Scientist: The target is the Stage 0 sporulation protein A homolog from Ammonifex: MSYVLVIDDEPLVRLVVREALSASGWRVAEAAGGEEAWELISQERPDLVLLDLRCSGGEELLARLRGKVPVVVMTGDEEAAQGLGVEVLLKPFDLDKLRKLVRSKLSGI

The starting minibinder is: DLLRRFSTRSDFEVRFRILRRRDPERYRVVLRAFAYLLLGDPRELSEERRREAERAFREAEEILEEAARRNPLFVPLLREFRRLMARWRRRARR

This is the structural model for those sequences.
Amino acid sequence: MSYVLVIDDEPLVRLVVREALSASGWRVAEAAGGEEAWELISQERPDLVLLDLRCSGGEELLARLRGKVPVVVMTGDEEAAQGLGVEVLLKPFDLDKLRKLVRSKLSGI
Amino acid sequence: DLLRRFSTRSDFEVRFRILRRRDPERYRVVLRAFAYLLLGDPRELSEERRREAERAFREAEEILEEAARRNPLFVPLLREFRRLMARWRRRARR
Repeated sequence: MSYVLVIDDEPLVRLVVREALSASGWRVAEAAGGEEAWELISQERPDLVLLDLRCSGGEELLARLRGKVPVVVMTGDEEAAQGLGVEVLLKPFDLDKLRKLVRSKLSGI
Repeated sequence: DLLRRFSTRSDFEVRFRILRRRDPERYRVVLRAFAYLLLGDPRELSEERRREAERAFREAEEILEEAARRNPLFVPLLREFRRLMARWRRRARR
């Protein structure tokens, strides 16, 4: 079973994202910031990380994960997105687009 | 403070679950609008994308108003939705 970790400091954001992914049969875990996320990742590596860089420790976590775990960054900053070097999901995003992107990343295609 | 956090999320989760079970299509409209309000910042959006968000808010509000008229359980969800819209619109003016 594929494992997705959602990292965002707002509980309702995590709920909305979890609800969007819940019908797909994926295991979804949540973390409020990079320290909590790192602990979860160290216990069990996710197949995909959805990361809001504005959470506490998000940029440090991205640097640690780059090249090791697939990461999609969720951001509202279109210009910053072009310079990140990782896949980006621009906020606000279509929840169908979120599901399609996650499915694509988990399938390895 | 922690109890307040759990109450708010748990309340939303219960109400989302009820709405999802009752009317999946309408649930998706409401969820999308909450996603805009929670994940977006109107100051960082183009005019076209701000108009798109406002259309989504109007559609979702109509759904939540109908739900709250039929079942008082949804009144707190409608109230929070309106609070988030007001916050969004204040940010858009600044």

Colleague: All structures and binding effects here are predicted rather than measured, so they may be mistaken.

Scientist: What happens with Ala35 to Gly and Leu39 to Phe, in the binder's third helix?

Colleague: Ala35 touches target Leu95, while Leu39 meets target Val13, Lys91 and Phe93. The pair comes out far ahead in the prediction and becomes the incumbent, the design to build on. Phe39 lies against target Val13, Val17, Phe93 and Leu95, with a backbone hydrogen bond to Phe93. Glycine may make room for the ring in this hydrophobic patch, but their contributions cannot be separated.

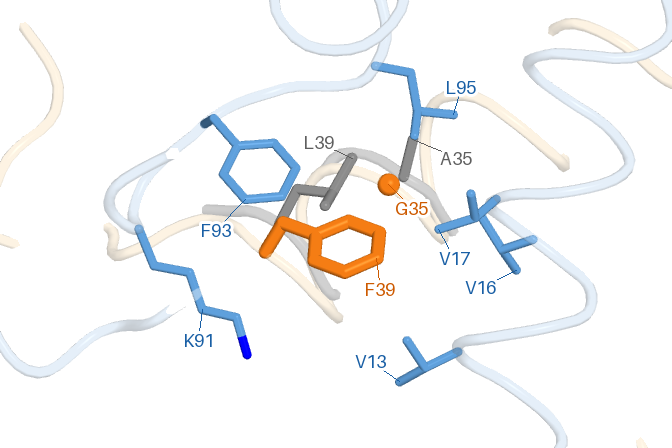
Leu39 to Phe and Ala35 to Gly near target Val13, Phe93 and Leu95, with old side chains gray, new ones orange and target residues blue. Each close-up shows one of several predicted models, with close polar atoms joined by dashes; some don't hold up in repeat predictions, and the text doesn't count them.

Scientist: And Phe16 to Met, in the second helix?

Colleague: Phe16 rests on target Leu15 and Val16. Methionine falls far behind in the prediction, with no reliable placement of the binder. A flexible chain may be a poor substitute for the broad ring.

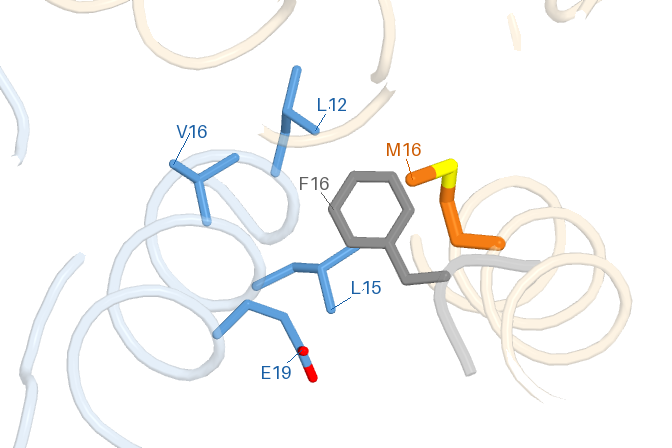
Phe16 to Met near target Leu15 and Val16.

Scientist: What about Glu13 to Phe, in the same helix?

Colleague: Glu13 touches target Leu15 and forms a salt bridge with target Arg18. This lands far behind, and its modelled position is uncertain. Losing the charge pair is a plausible cause.

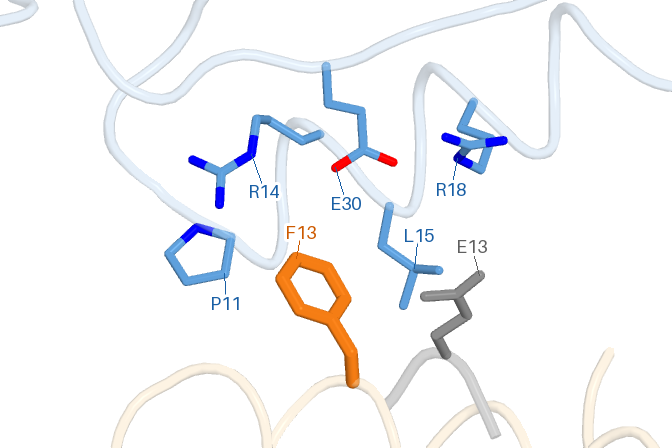
Glu13 to Phe near target Leu15 and Arg18.

Scientist: Suppose it is Glu13 to Asn, with Arg32 to Gln in the third helix?

Colleague: Glu13 has those same partners, and Arg32 grazes target Leu95. The prediction puts the pair far behind. Asn13 keeps Leu15 and hydrogen-bonds to Arg18, while binder Phe39 loses its backbone bond. Both neutral replacements suggest that the charge at 13 matters, though Gln32 may contribute here.

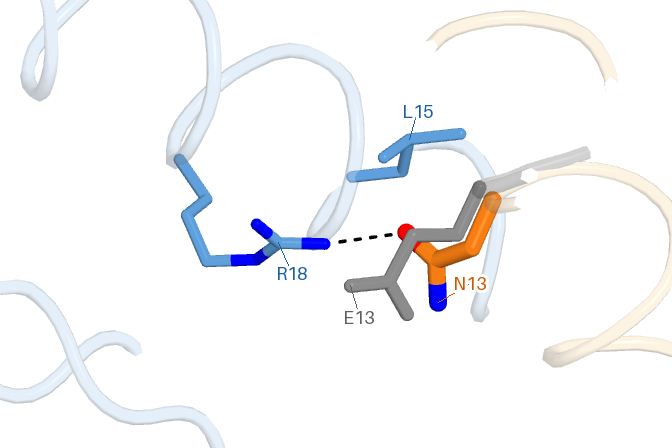
Glu13 to Asn beside target Leu15 and Arg18.

Scientist: How do Arg20 to Tyr, Leu31 to Tyr, Phe34 to Leu and Arg49 to His fare together?

Colleague: Arg20 and Arg49, in the second and fourth helices, form salt bridges with target Glu19 and Asp94. Between them, Leu31 touches target Val16 and Glu19, and Phe34 target Leu12 and Val16. The set comes out far behind, without a dependable predicted arrangement. Removing salt bridges and reshaping the hydrophobic face could both hurt.

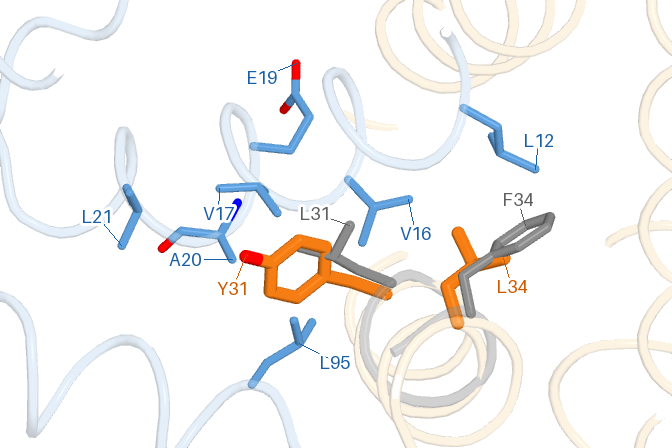
Leu31 to Tyr and Phe34 to Leu, overlaid on the earlier pose near target Leu12, Val16 and Glu19.

Scientist: What does Leu84 to Arg do in the fifth helix?

Colleague: Leu84 only brushes target Leu12. Arginine comes out ahead in the prediction and joins the incumbent. It lies along Leu12 and forms a salt bridge with target Glu10, so its long stem and charged tip seem to suit this spot. Binder Thr8 also gains a backbone hydrogen bond to target Arg14, and binder Ser10 meets target Pro11 and Leu15.

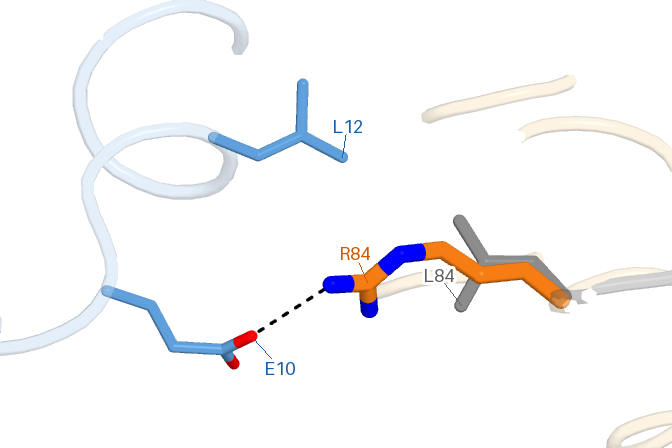
Leu84 to Arg beside target Glu10 and Leu12.

Scientist: And Leu38 to Val, in the third helix?

Colleague: Leu38 covers target Leu12, Val13 and Val16. Valine drops far behind in the prediction. It loses Val16, probably for lack of reach, and the binder's Thr8 and Ser10 contacts disappear. Valine also tends to suit helices less well.

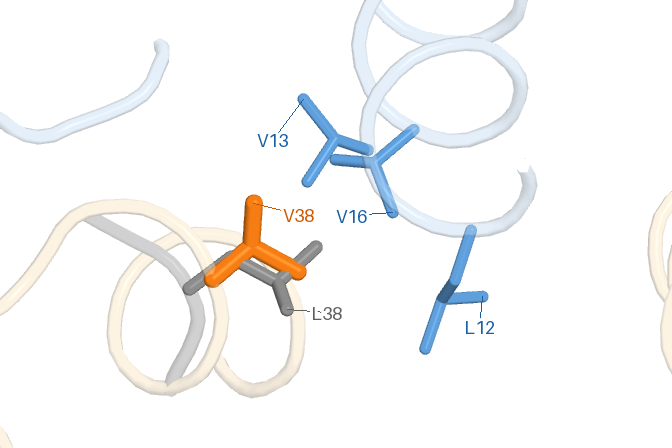
Leu38 to Val near target Leu12, Val13 and Val16.

Scientist: What about Gly35 to Ser, Tyr36 to Val, Phe39 to Leu and Gly40 to Ala, around that helix's end?

Colleague: Both glycines skim target Phe93, Tyr36 touches target Asp94, and Phe39 occupies its hydrophobic patch. This round ends far behind in the prediction. Ser35 meets target Leu95 and Ala40 target Pro92, but Val36 has no lasting contact and Leu39 keeps only Phe93. The missing ring is a likely factor, though it is not tested alone.

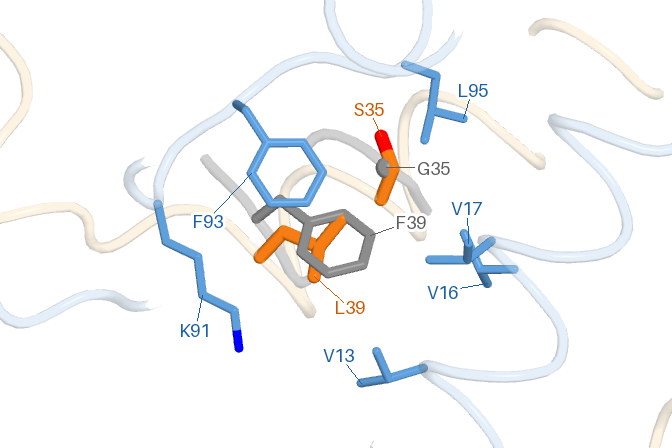
Phe39 to Leu and Gly35 to Ser near target Val13, Phe93 and Leu95.

Scientist: And Asp41 to Ile, in the following loop?

Colleague: Asp41 just reaches target Pro92. The prediction is about level, so the incumbent stays. Ile41 rests against target Lys91 and Pro92, but the added contact brings no evident benefit.

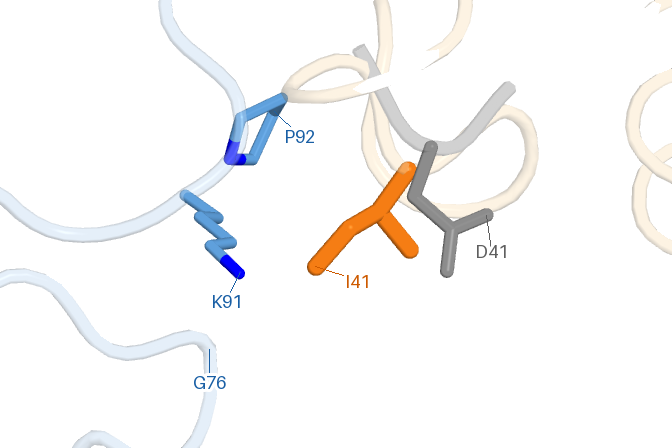
Asp41 to Ile beside target Lys91 and Pro92.

Scientist: How does Phe39 to Trp compare?

Colleague: Phe39 contacts target Val13, Val17, Phe93 and Leu95. Tryptophan comes out far behind in the prediction. It adds target Val16 and Lys91 but loses Leu95 and the backbone bond, and the binder shifts. The larger ring probably cannot fit the same way.

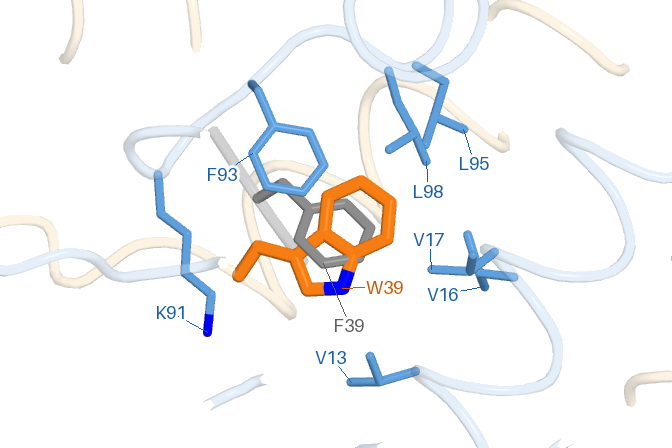
Phe39 to Trp among target Val13, Val17, Phe93 and Leu95.

Scientist: And Leu38 to Val with Phe39 to Met?

Colleague: These neighbors span the target patch from Leu12 across to Leu95. The prediction leaves the pair far behind. Val38 keeps leucine's partners this time, while Met39 gains target Val16 but loses Val17, Leu95 and the backbone bond. Valine is already costly alone, so methionine's share is unclear.

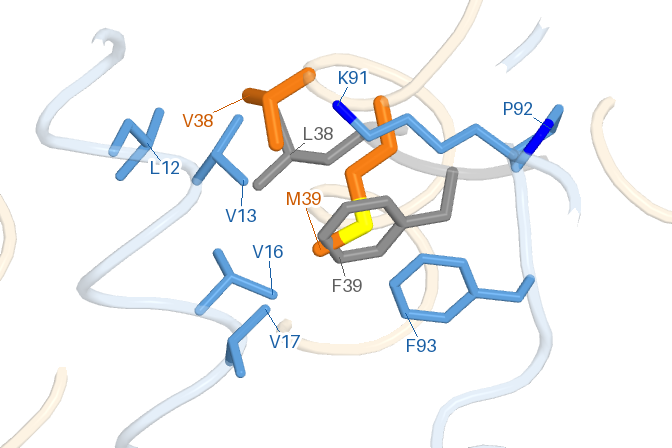
Phe39 to Met and Leu38 to Val near target Val13, Val16 and Phe93.

Scientist: What about Phe12 to Met, in the binder's second helix?

Colleague: Phe12 lightly touches target Leu12 and Leu15. Methionine comes out behind in the prediction. It settles on Leu12, but the binder's Thr8 and Ser10 contacts vanish as its Arg9 gains others. That loop rearrangement may be the cost.

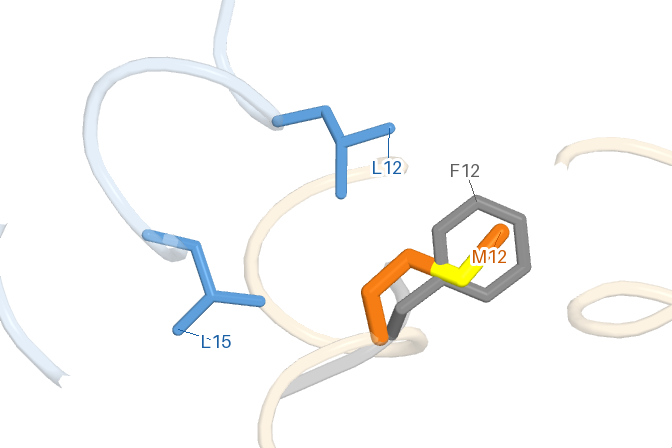
Phe12 to Met beside target Leu12 and Leu15.

Scientist: What happens with Phe12 to His, Arg26 to Ala, Glu44 to Arg and Arg94 to Gln?

Colleague: Phe12 has those light contacts, and loop residue Glu44 touches target Pro92. Binder Arg26 and Arg94 have no stable partners on the target. The set comes out ahead in the prediction and becomes the incumbent. Arg44 keeps Pro92 and hydrogen-bonds to the backbone of target Gly76, while the other three contact much as before. Binder Phe6 also gains target Glu39. Arginine's reach may help, but no single substitution can take the credit.

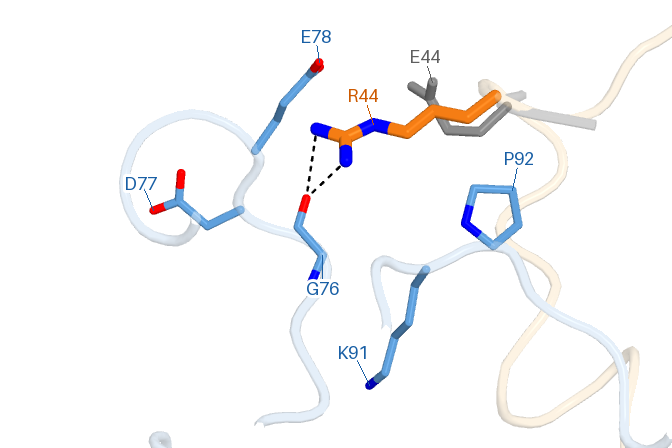
Glu44 to Arg near target Gly76, Asp77 and Pro92.

Scientist: And Ser7 to Gln, Arg9 to Glu, Glu13 to Arg and Gly40 to Phe?

Colleague: In the binder's first loop, Ser7 touches target Ala32 and hydrogen-bonds to Glu36, and Arg9 sits near target Arg18. Glu13 touches target Leu15, and Gly40 skims target Pro92 and Phe93. The combination falls behind in the prediction. Gln7 and Glu9 make no lasting contact, and Arg13 pairs with target Glu30 but approaches the like-charged Arg18. Lost hydrogen bonds may outweigh Phe40's new packing on target Pro92, Phe93 and Asp94.

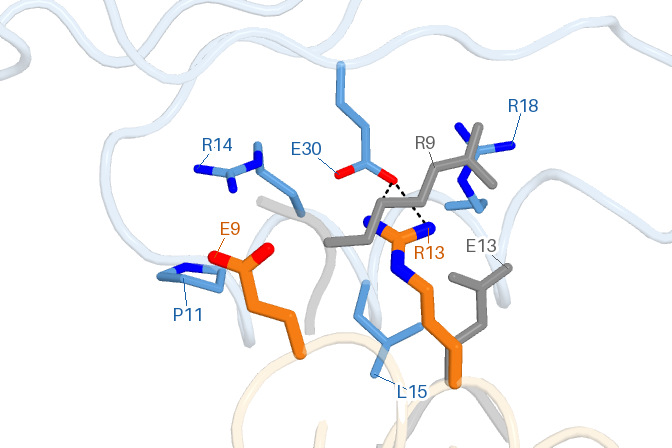
Glu13 to Arg and Arg9 to Glu near target Arg14, Arg18 and Glu30.

Scientist: How about Phe6 to Met, in the first helix, with Asp41 to Glu?

Colleague: Phe6 lies against target Glu36 and Glu39, and Asp41 grazes target Pro92. The pair is roughly even in the prediction and is not kept. Met6 only brushes Glu36, while Glu41 rests on Pro92. Neither site seems decisive.

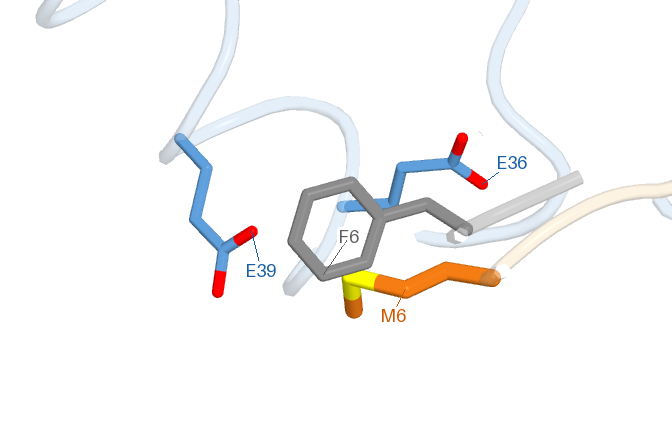
Phe6 to Met beside target Glu36 and Glu39.

Scientist: And Phe6 to Lys alone?

Colleague: Replacing the ring beside those same glutamates leaves the prediction about level, and Phe6 stays. Lys6 hardly reaches target Glu36 and forms no salt bridge, which may be why the opposite charge brings no gain.

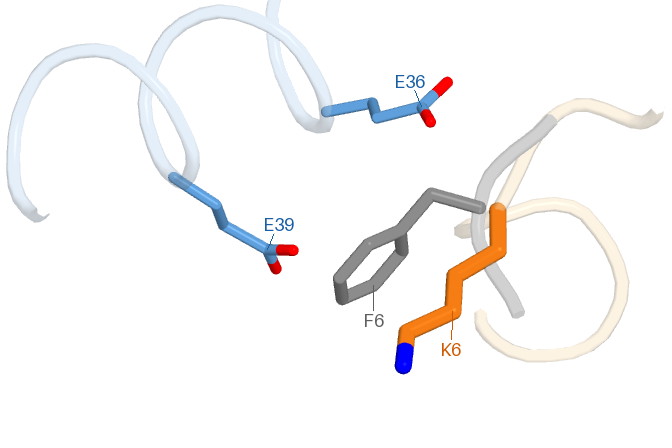
Phe6 to Lys beside target Glu36 and Glu39.

Scientist: What does Leu3 to Val do in that helix?

Colleague: Leu3 has no persistent target contact. The prediction is essentially a tie, and the incumbent stands. Val3 also stays off the interface, which probably explains it.

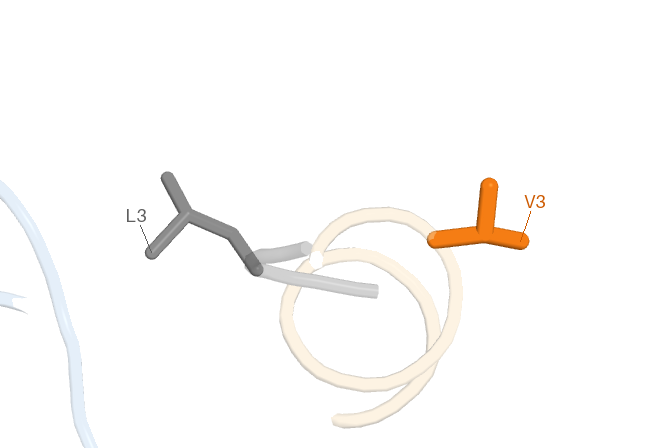
Leu3 to Val, with the old binder overlaid on the new pose and no target residue close enough to draw.

Scientist: Which design is best overall?

Colleague: The incumbent from round thirteen comes out far ahead of the start, with a confidently predicted interface. It carries His12, Ala26, Gly35, Phe39, Arg44, Arg84 and Gln94: DLLRRFSTRSDHEVRFRILRRRDPEAYRVVLRAFGYLLFGDPRRLSEERRREAERAFREAEEILEEAARRNPLFVPLLREFRRRMARWRRRARQ

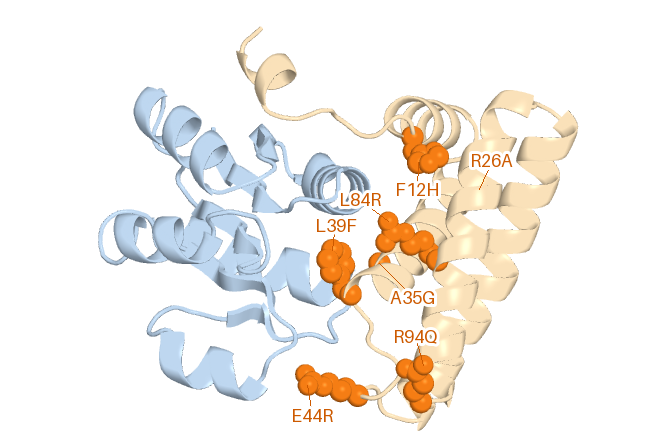
The final complex, with the target pale blue, the binder pale orange and side chains that differ from the start as orange spheres.

Scientist: So what does this target want from a binder?

Colleague: The predictions favor a closely fitted hydrophobic face over target Leu12, Val13, Leu15, Val16, Val17, Phe93 and Leu95. On the binder, that means Phe39 with Gly35, leucine at 38 and phenylalanine at 16, with Leu31 and Phe34 alongside. Around that face they favor binder Glu13 near target Arg18, and arginine at 84 for target Glu10. Arginines at 20, 44 and 49 also find polar partners, though their evidence comes from grouped substitutions.

They argue against shortening binder residue 38, enlarging the ring at 39, removing the ring at 16 or neutralizing 13. Losing the contacts of binder Ser7, Thr8 or Ser10 often accompanies a predicted setback, whereas positions 3, 6 and 41 tolerate the substitutions tried.